# Reading a nanobody's interface with plastocyanin

The starting design is a 114-residue nanobody that sits against Paracoccaceae plastocyanin mainly through CDR2, assisted by CDR1 and the framework. Every structure and binding effect described here is predicted by computation, not measured.

Target sequence: MTTTRRTFLALFAAVPFGGLAGRARACAGVVHASATVHEVDIKTFQFQPSPLTIAPGDTVRWTNRDGIEHSATAVETGAGGQPLFDTGLFGKGESRAVTFTEKGSHDYFCTRHPSMKGRIVVAG

Starting nanobody: QVQLVESGGGLVQAGGSLRLSCAASGSIIRGNIVGWYRQAPGKQRELVAAIDSDAYAEYADSVKGRFTLSRDNAKNTVYLQMNSLKPEDTAVYYCNVRAPYDYWGQGTQVTVSS

Folding the sequences together gives this model.
């Protein structure tokens, strides 16, 4: 099952995570960030590149190059016990994206292959 | 204690075949992803092929269609069948298991003469 609904757009630090696309907010003394999409390939049971360092507001897009399904699922959980992000399993040639708005380090793994590990570092 | 032992390397003419084995003491291969890497003199070590716990395998582009990876969980062994060998396949081949950190064998030399 292919889905694009996991893509989120972040508008500057005063805007909650939640995809309020097209609404600009004034930033008091903060440099405006341009959203960048960073590509991560899933190939031969590996996330490439990892670790990956991005800026707050950037998006990571995973593309599965293997013939078996993989996921990118955060180790850390948030309120309600859900992973901070979870692409779910997706198949060959499919992509999933997550936008990161908060600074932090995120270990993640494939739910089908727990020894497949990656890391996103949101800095800047 | 976990040990990985590679075997089956040797000298072969271009176009020939070899079958490598990676046997583990204990059950480390069962339930885990097993990879084969190779390193030629003066080159970086590269992943050649990997196989998951359900025997689904993925291959580097340079070996697709020529190499076949399989596993025998009862024997705690993984096999790399290498067909249509080329001189550029000459390298030391290493077996790898990640669980929870990397275990490596000592390697087996494959030499393909033209």
């Amino acid at each position: 099952m292919t889905t694009t609904r996991r893509t989120f757009l972040a508008l500057f630090a005063a805007v909650p995570f939640g995809g309020l696309a097209g609404r600009a907010r004034a930033c008091a003394g903060v440099v405006h960030a341009s959203a960048t999409v960073h590509e991560v390939d899933i190939k031969t049971f590996q996330f490439q590149p990892s670790p990956l360092t991005i800026a707050p507001g950037d998006t990571v897009r995973w593309t599965n190059r293997d013939g078996i399904e993989h996921s990118a699922t955060a180790v850390e959980t948030g309120a309600g016990g859900q992973p901070l992000f979870d692409t779910g399993l997706f198949g060959k040639g499919e992509s999933r994206a997550v936008t990161f708005t908060e600074k932090g380090s995120h270990d993640y793994f494939c739910t089908r292959h727990p020894s497949m590990k990656g890391r996103i570092v949101v800095a800047g | 204690q976990v040990q990985l032992v590679e075997s089956g390397g040797g000298l072969v003419q271009a176009g020939g075949s070899l079958r490598l084995s990676c046997a583990a003491s204990g059950s480390i291969i069962r339930g885990n992803i097993v990879g084969w890497y190779r390193q030629a003199p003066g080159k970086q070590r590269e992943l050649v092929a990997a196989i998951d716990s359900d025997a689904y395998a993925e291959y580097a582009d340079s070996v697709k269609g020529r190499f076949t990876l399989s596993r025998d969980n009862a024997k705690n062994t993984v096999y790399l069948q290498m067909n249509s060998l080329k001189p550029e396949d000459t390298a030391v081949y290493y077996c790898n298991v990640r669980a929870p950190y990397d275990y490596w064998g000592q390697g087996t030399q494959v030499t393909v003469s033209s």

Numbering runs sequentially along each chain, without an antibody scheme. Binder I33, A50, D52 and E58 gather around target F45, an aromatic loop residue. I33 also meets target H113, to which D52 hydrogen-bonds. Binder Y56 and E58 hydrogen-bond to the backbone of target G67. In the framework, L47 rests against target T44 and Q46, while D61 forms a salt bridge with target K43.

Each round makes swaps in the parent sequence, meaning the best binder so far.

## CDR2 and its neighbours

Problem 1. Does the I33Y+E58Q+Y59M variant show enhanced predicted affinity over the parent sequence?

Solution. No, greatly diminished. I33 and E58 both lie against target F45 in the parent, while Y59 only grazes target T44. The variant has no reliable pose, so its contacts are unknown, and no single swap can be blamed.

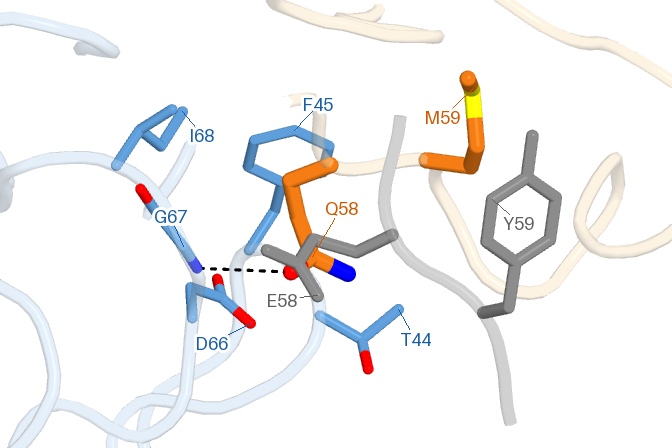
E58Q and Y59M beside target T44, F45, D66 and G67, with old side chains gray, new ones orange and target residues blue. Here and below, any dashes link polar atoms that lie close in one sampled model; a bond that most other predictions lack is treated as absent in the text.

Problem 2. Is Y59R likely to make the binder stickier toward the target?

Solution. No, binding is predicted to be essentially unchanged. Tyrosine brushes target T44 and arginine finds no lasting partner, suggesting that this light touch matters little. The parent sequence stays.

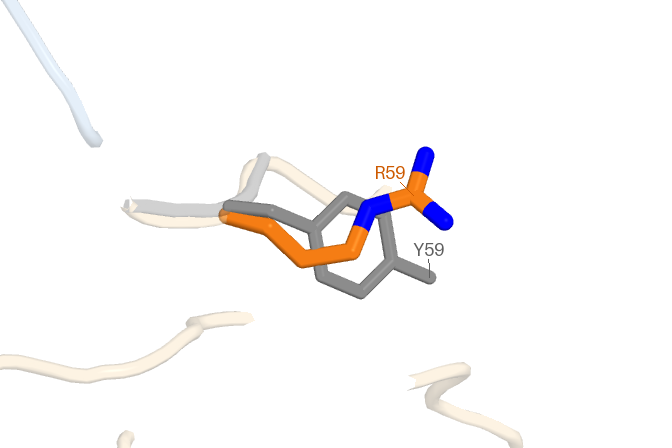
Y59R in the binder's CDR2.

Problem 3. If D52F went into the binder, would the modelled complex be more or less stable?

Solution. Much less stable. Aspartate lies against target F45 and hydrogen-bonds to target H113, whereas the variant cannot be placed with confidence. Phenylalanine's side chain cannot make that bond and may be too bulky here.

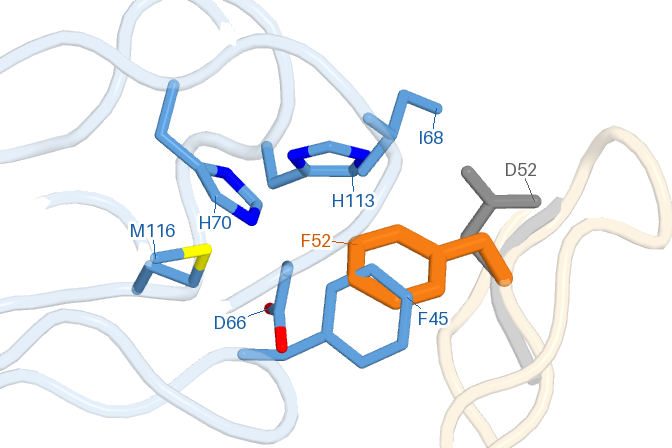
D52F overlaid on the parent's pose, near target F45, H70 and H113.

Problem 4. Judge the I33W+D52E+Y56N variant: does predicted binding drop?

Solution. Yes, it drops sharply, and no dependable pose emerges. Two side chains beside target F45 and H113 grow, while the ring resting on target G67 and I68 disappears. Crowding or lost packing could be responsible.

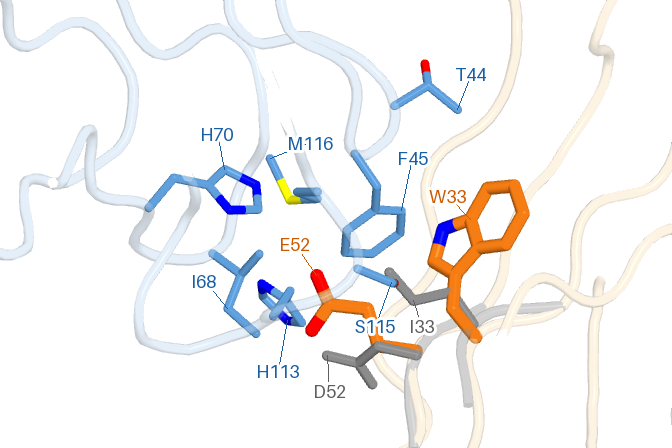
I33W and D52E overlaid on the parent's pose, near target F45, H113 and M116.

## The loops at the rim

Problem 5. Does A99G+Y101G enhance computed affinity over the parent sequence?

Solution. Yes, it is enhanced, and both swaps carry forward. Neither original CDR3 residue holds a steady contact, and afterward G99 merely grazes target S115. Glycines may let the loop settle more comfortably, but the contacts do not explain the gain.

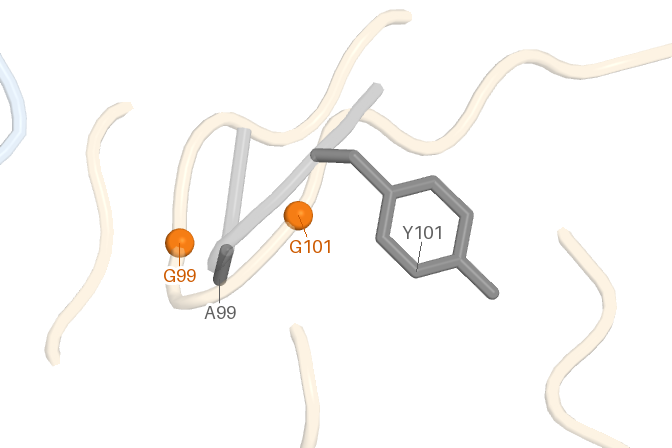
A99G and Y101G in the binder's CDR3.

Problem 6. Is R30S likely to make the binder stickier?

Solution. No, expected binding is about the same, so R30 stays. Neither arginine nor serine engages the target from this CDR1 position, and the positive charge appears dispensable.

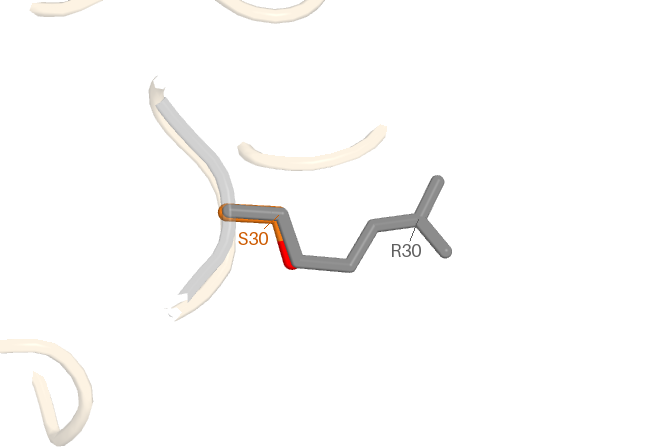
R30S in the binder's CDR1.

Problem 7. With I29F+S53G+P100D in the binder, would the complex be more or less stable?

Solution. More stable, by prediction, and all three join the parent sequence. Positions 29 and 53 lack steady target contacts before and after. Unlike proline, D100 lightly touches target K117, and binder Y56 now also leans on target F45. Closer packing around that ring may help, though no swap can take sole credit.

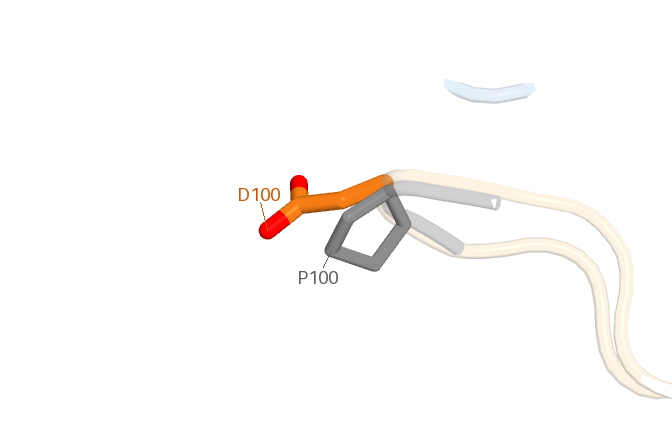
P100D in the binder's CDR3.

## Where the CDRs converge

Problem 8. Judge I33Y+Y56V+R98S: does computed binding drop?

Solution. Yes, steeply. All three parent residues touch target F45. Y56 also hydrogen-bonds to the backbone of target G67, while R98, in CDR3, bonds to the backbone of F45 and has a backbone hydrogen bond with target S115. The variant lacks a trustworthy pose, perhaps because several supports change together.

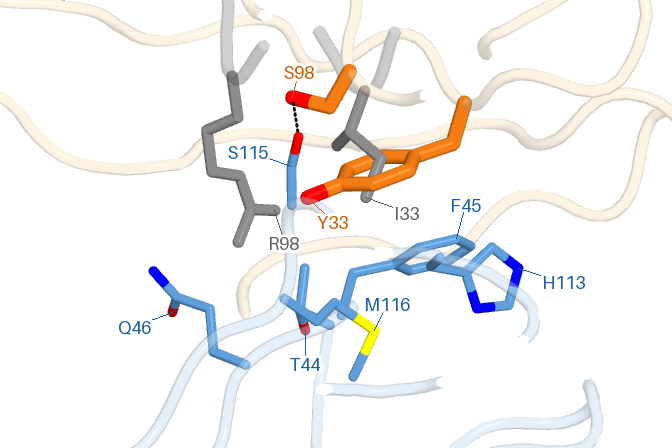
I33Y and R98S near target F45, Q46, H113 and S115.

Problem 9. Does the reversion D100P show enhanced predicted affinity?

Solution. No, comparable, and D100 is kept. Proline gives up the faint touch on target K117 at no clear cost. The gain in round 7 therefore probably owes more to I29F, S53G or both.

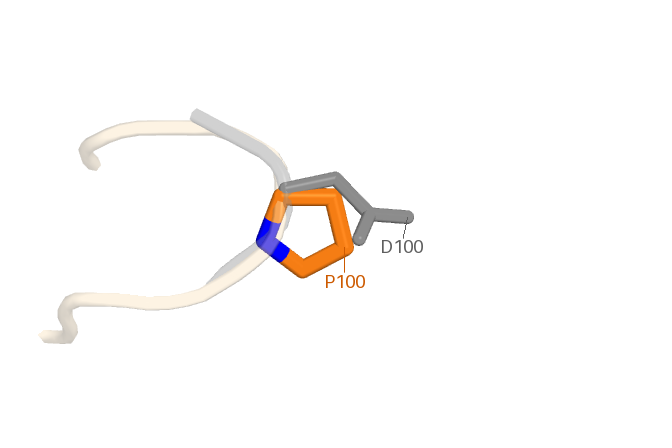
D100P in the binder's CDR3.

Problem 10. Is I33N likely to make the binder stickier?

Solution. No, it is predicted to be far less sticky. Isoleucine fits against target F45 and H113, whereas asparagine only skims them and target S115 and M116. Binder Y56 and R98 also lose their hold on F45. A polar group of similar size seems a poor substitute for hydrophobic packing that supports its neighbours.

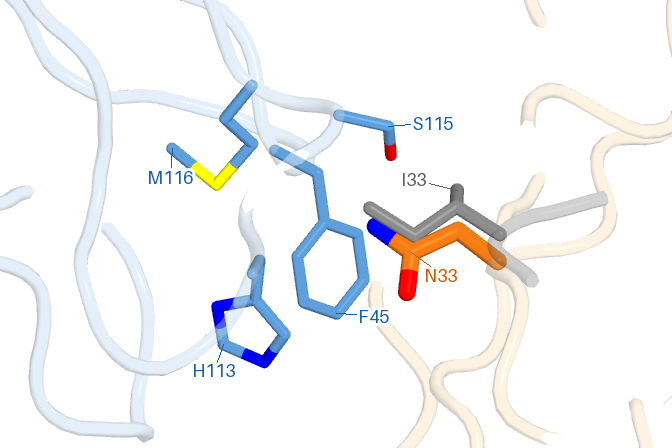
I33N among target F45, H113, S115 and M116.

Problem 11. If I33S+I51Y+D52F went in, would the modelled complex be more or less stable?

Solution. Far less stable, with no convincing pose. The parent's I33 and D52 both press on target F45 and H113, while I51 hardly reaches F45. D52F was damaging alone and may suffice to explain this loss.

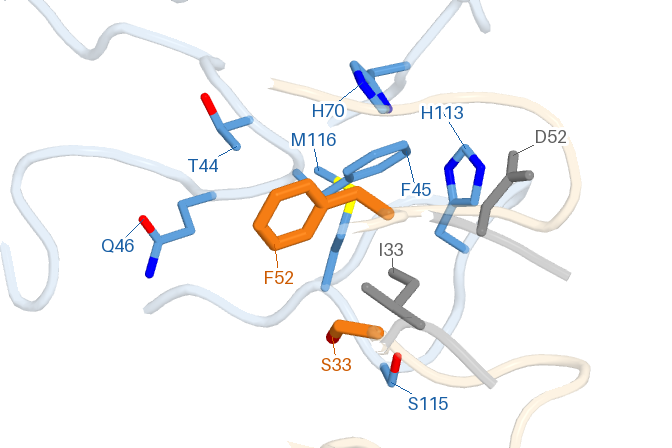
D52F and I33S overlaid on the parent's pose, near target F45, H113 and M116.

## CDR3, CDR2 and the edge of CDR1

Problem 12. Judge E58N+R98S: does predicted binding drop?

Solution. Yes, it falls a long way. In the parent, E58 and R98 both contact target F45 and hydrogen-bond to the target backbone. Shorter side chains may not reach those backbone partners, but the variant's placement is too uncertain to tell.

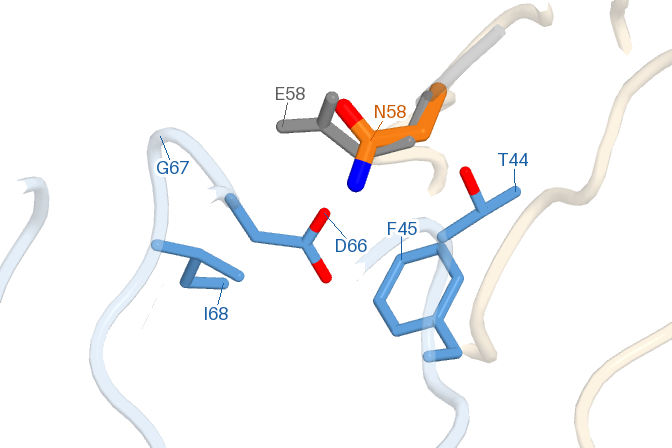
E58N near target T44, F45, D66 and G67.

Problem 13. Does R98A enhance computed affinity over the parent sequence?

Solution. No, it is comparable, and the parent stands. Alanine keeps the backbone hydrogen bond with target S115 but loses arginine's packing and hydrogen bond at target F45. Those contacts apparently bring little net benefit, perhaps because pinning down a flexible, charged side chain has its own cost.

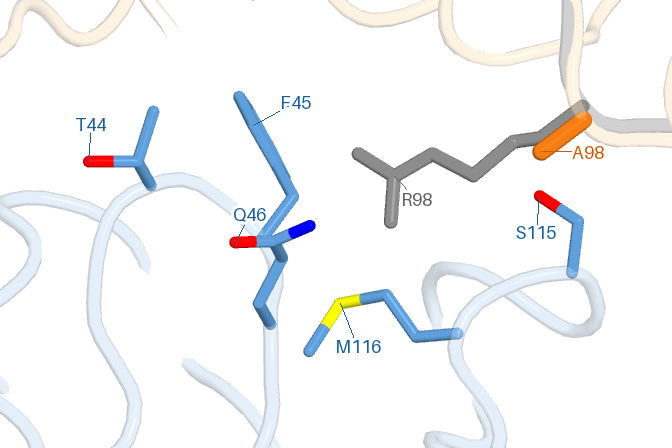
R98A beside target F45, Q46 and S115.

Problem 14. Is R98F likely to make the binder stickier?

Solution. Yes, it is predicted to be stickier, and F98 enters the parent sequence. Phenylalanine lies against target F45 and Q46, although the hydrogen bonds to target F45 and S115 are gone. A rigid, nonpolar ring plausibly covers this patch better than either flexible arginine or small alanine.

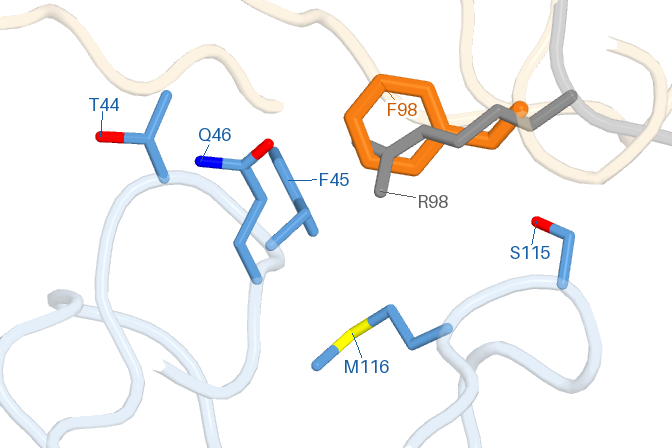
R98F beside target F45, Q46 and S115.

Problem 15. With E58N alone, would the complex be more or less stable?

Solution. Much less stable, as modelled. Asparagine still touches target T44, F45 and D66, and replaces a like-charge encounter with D66 by a hydrogen bond. However, the bond to the backbone of target G67 vanishes, and binder Y56 loses its packing on F45. Glutamate's reach seems to outweigh its charge penalty.

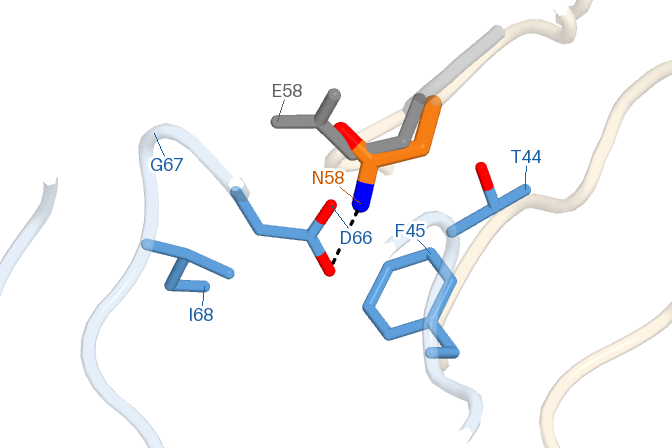
E58N among target F45, D66, G67 and I68.

Problem 16. Judge F29L: does expected binding drop?

Solution. No, it holds steady, and F29 remains. Neither residue makes lasting contact with the target, and this CDR1 position appears not to need an aromatic ring.

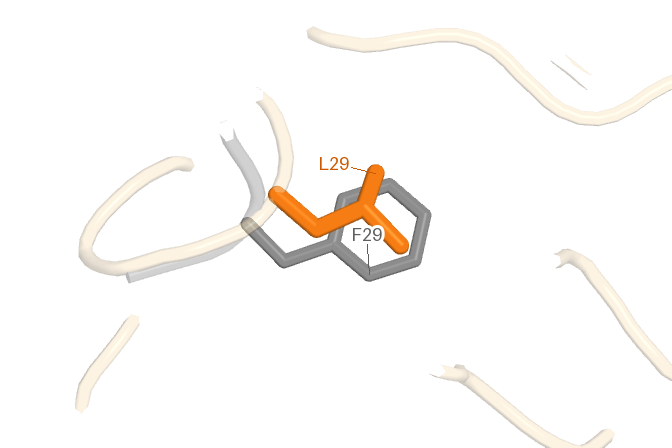
F29L in the binder's CDR1.

## The whole interface

The best design comes from round 14 and carries I29F+S53G+R98F+A99G+P100D+Y101G. Its interface is confidently modelled, and its predicted binding is far better than that of the start.

Final nanobody: QVQLVESGGGLVQAGGSLRLSCAASGSIFRGNIVGWYRQAPGKQRELVAAIDGDAYAEYADSVKGRFTLSRDNAKNTVYLQMNSLKPEDTAVYYCNVFGDGDYWGQGTQVTVSS

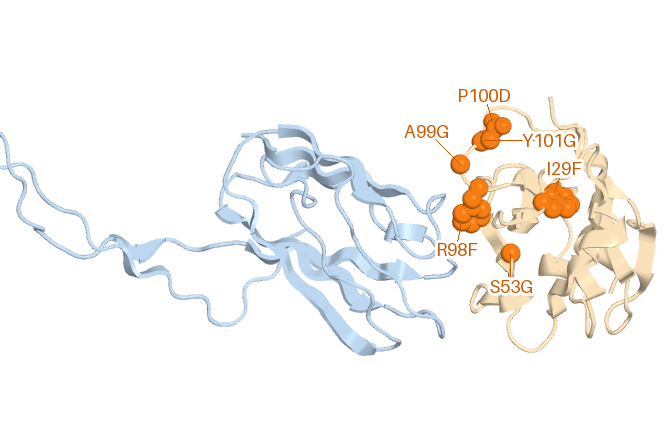
The final complex, with the target pale blue, the binder pale orange and side chains that differ from the start as orange spheres.

The predictions favor a binder that surrounds target F45 with nonpolar surface: isoleucine at 33, which also reaches target H113 and M116, and phenylalanine at 98. They favor keeping aspartate at 52 for target H113 and glutamate at 58 for the backbone of target G67. Binder Y56 offers both packing and a hydrogen bond but is never swapped alone, and the contacts of L47, A50 and D61 go untested. At the rim, glycines at 99 and 101 are favored as a pair, while the single swaps at 29, 30, 59 and 100 matter little.

The predictions argue against a small polar residue at 33, a bulky ring at 52, and shortening 58 to asparagine, even though that removes an apparent charge conflict.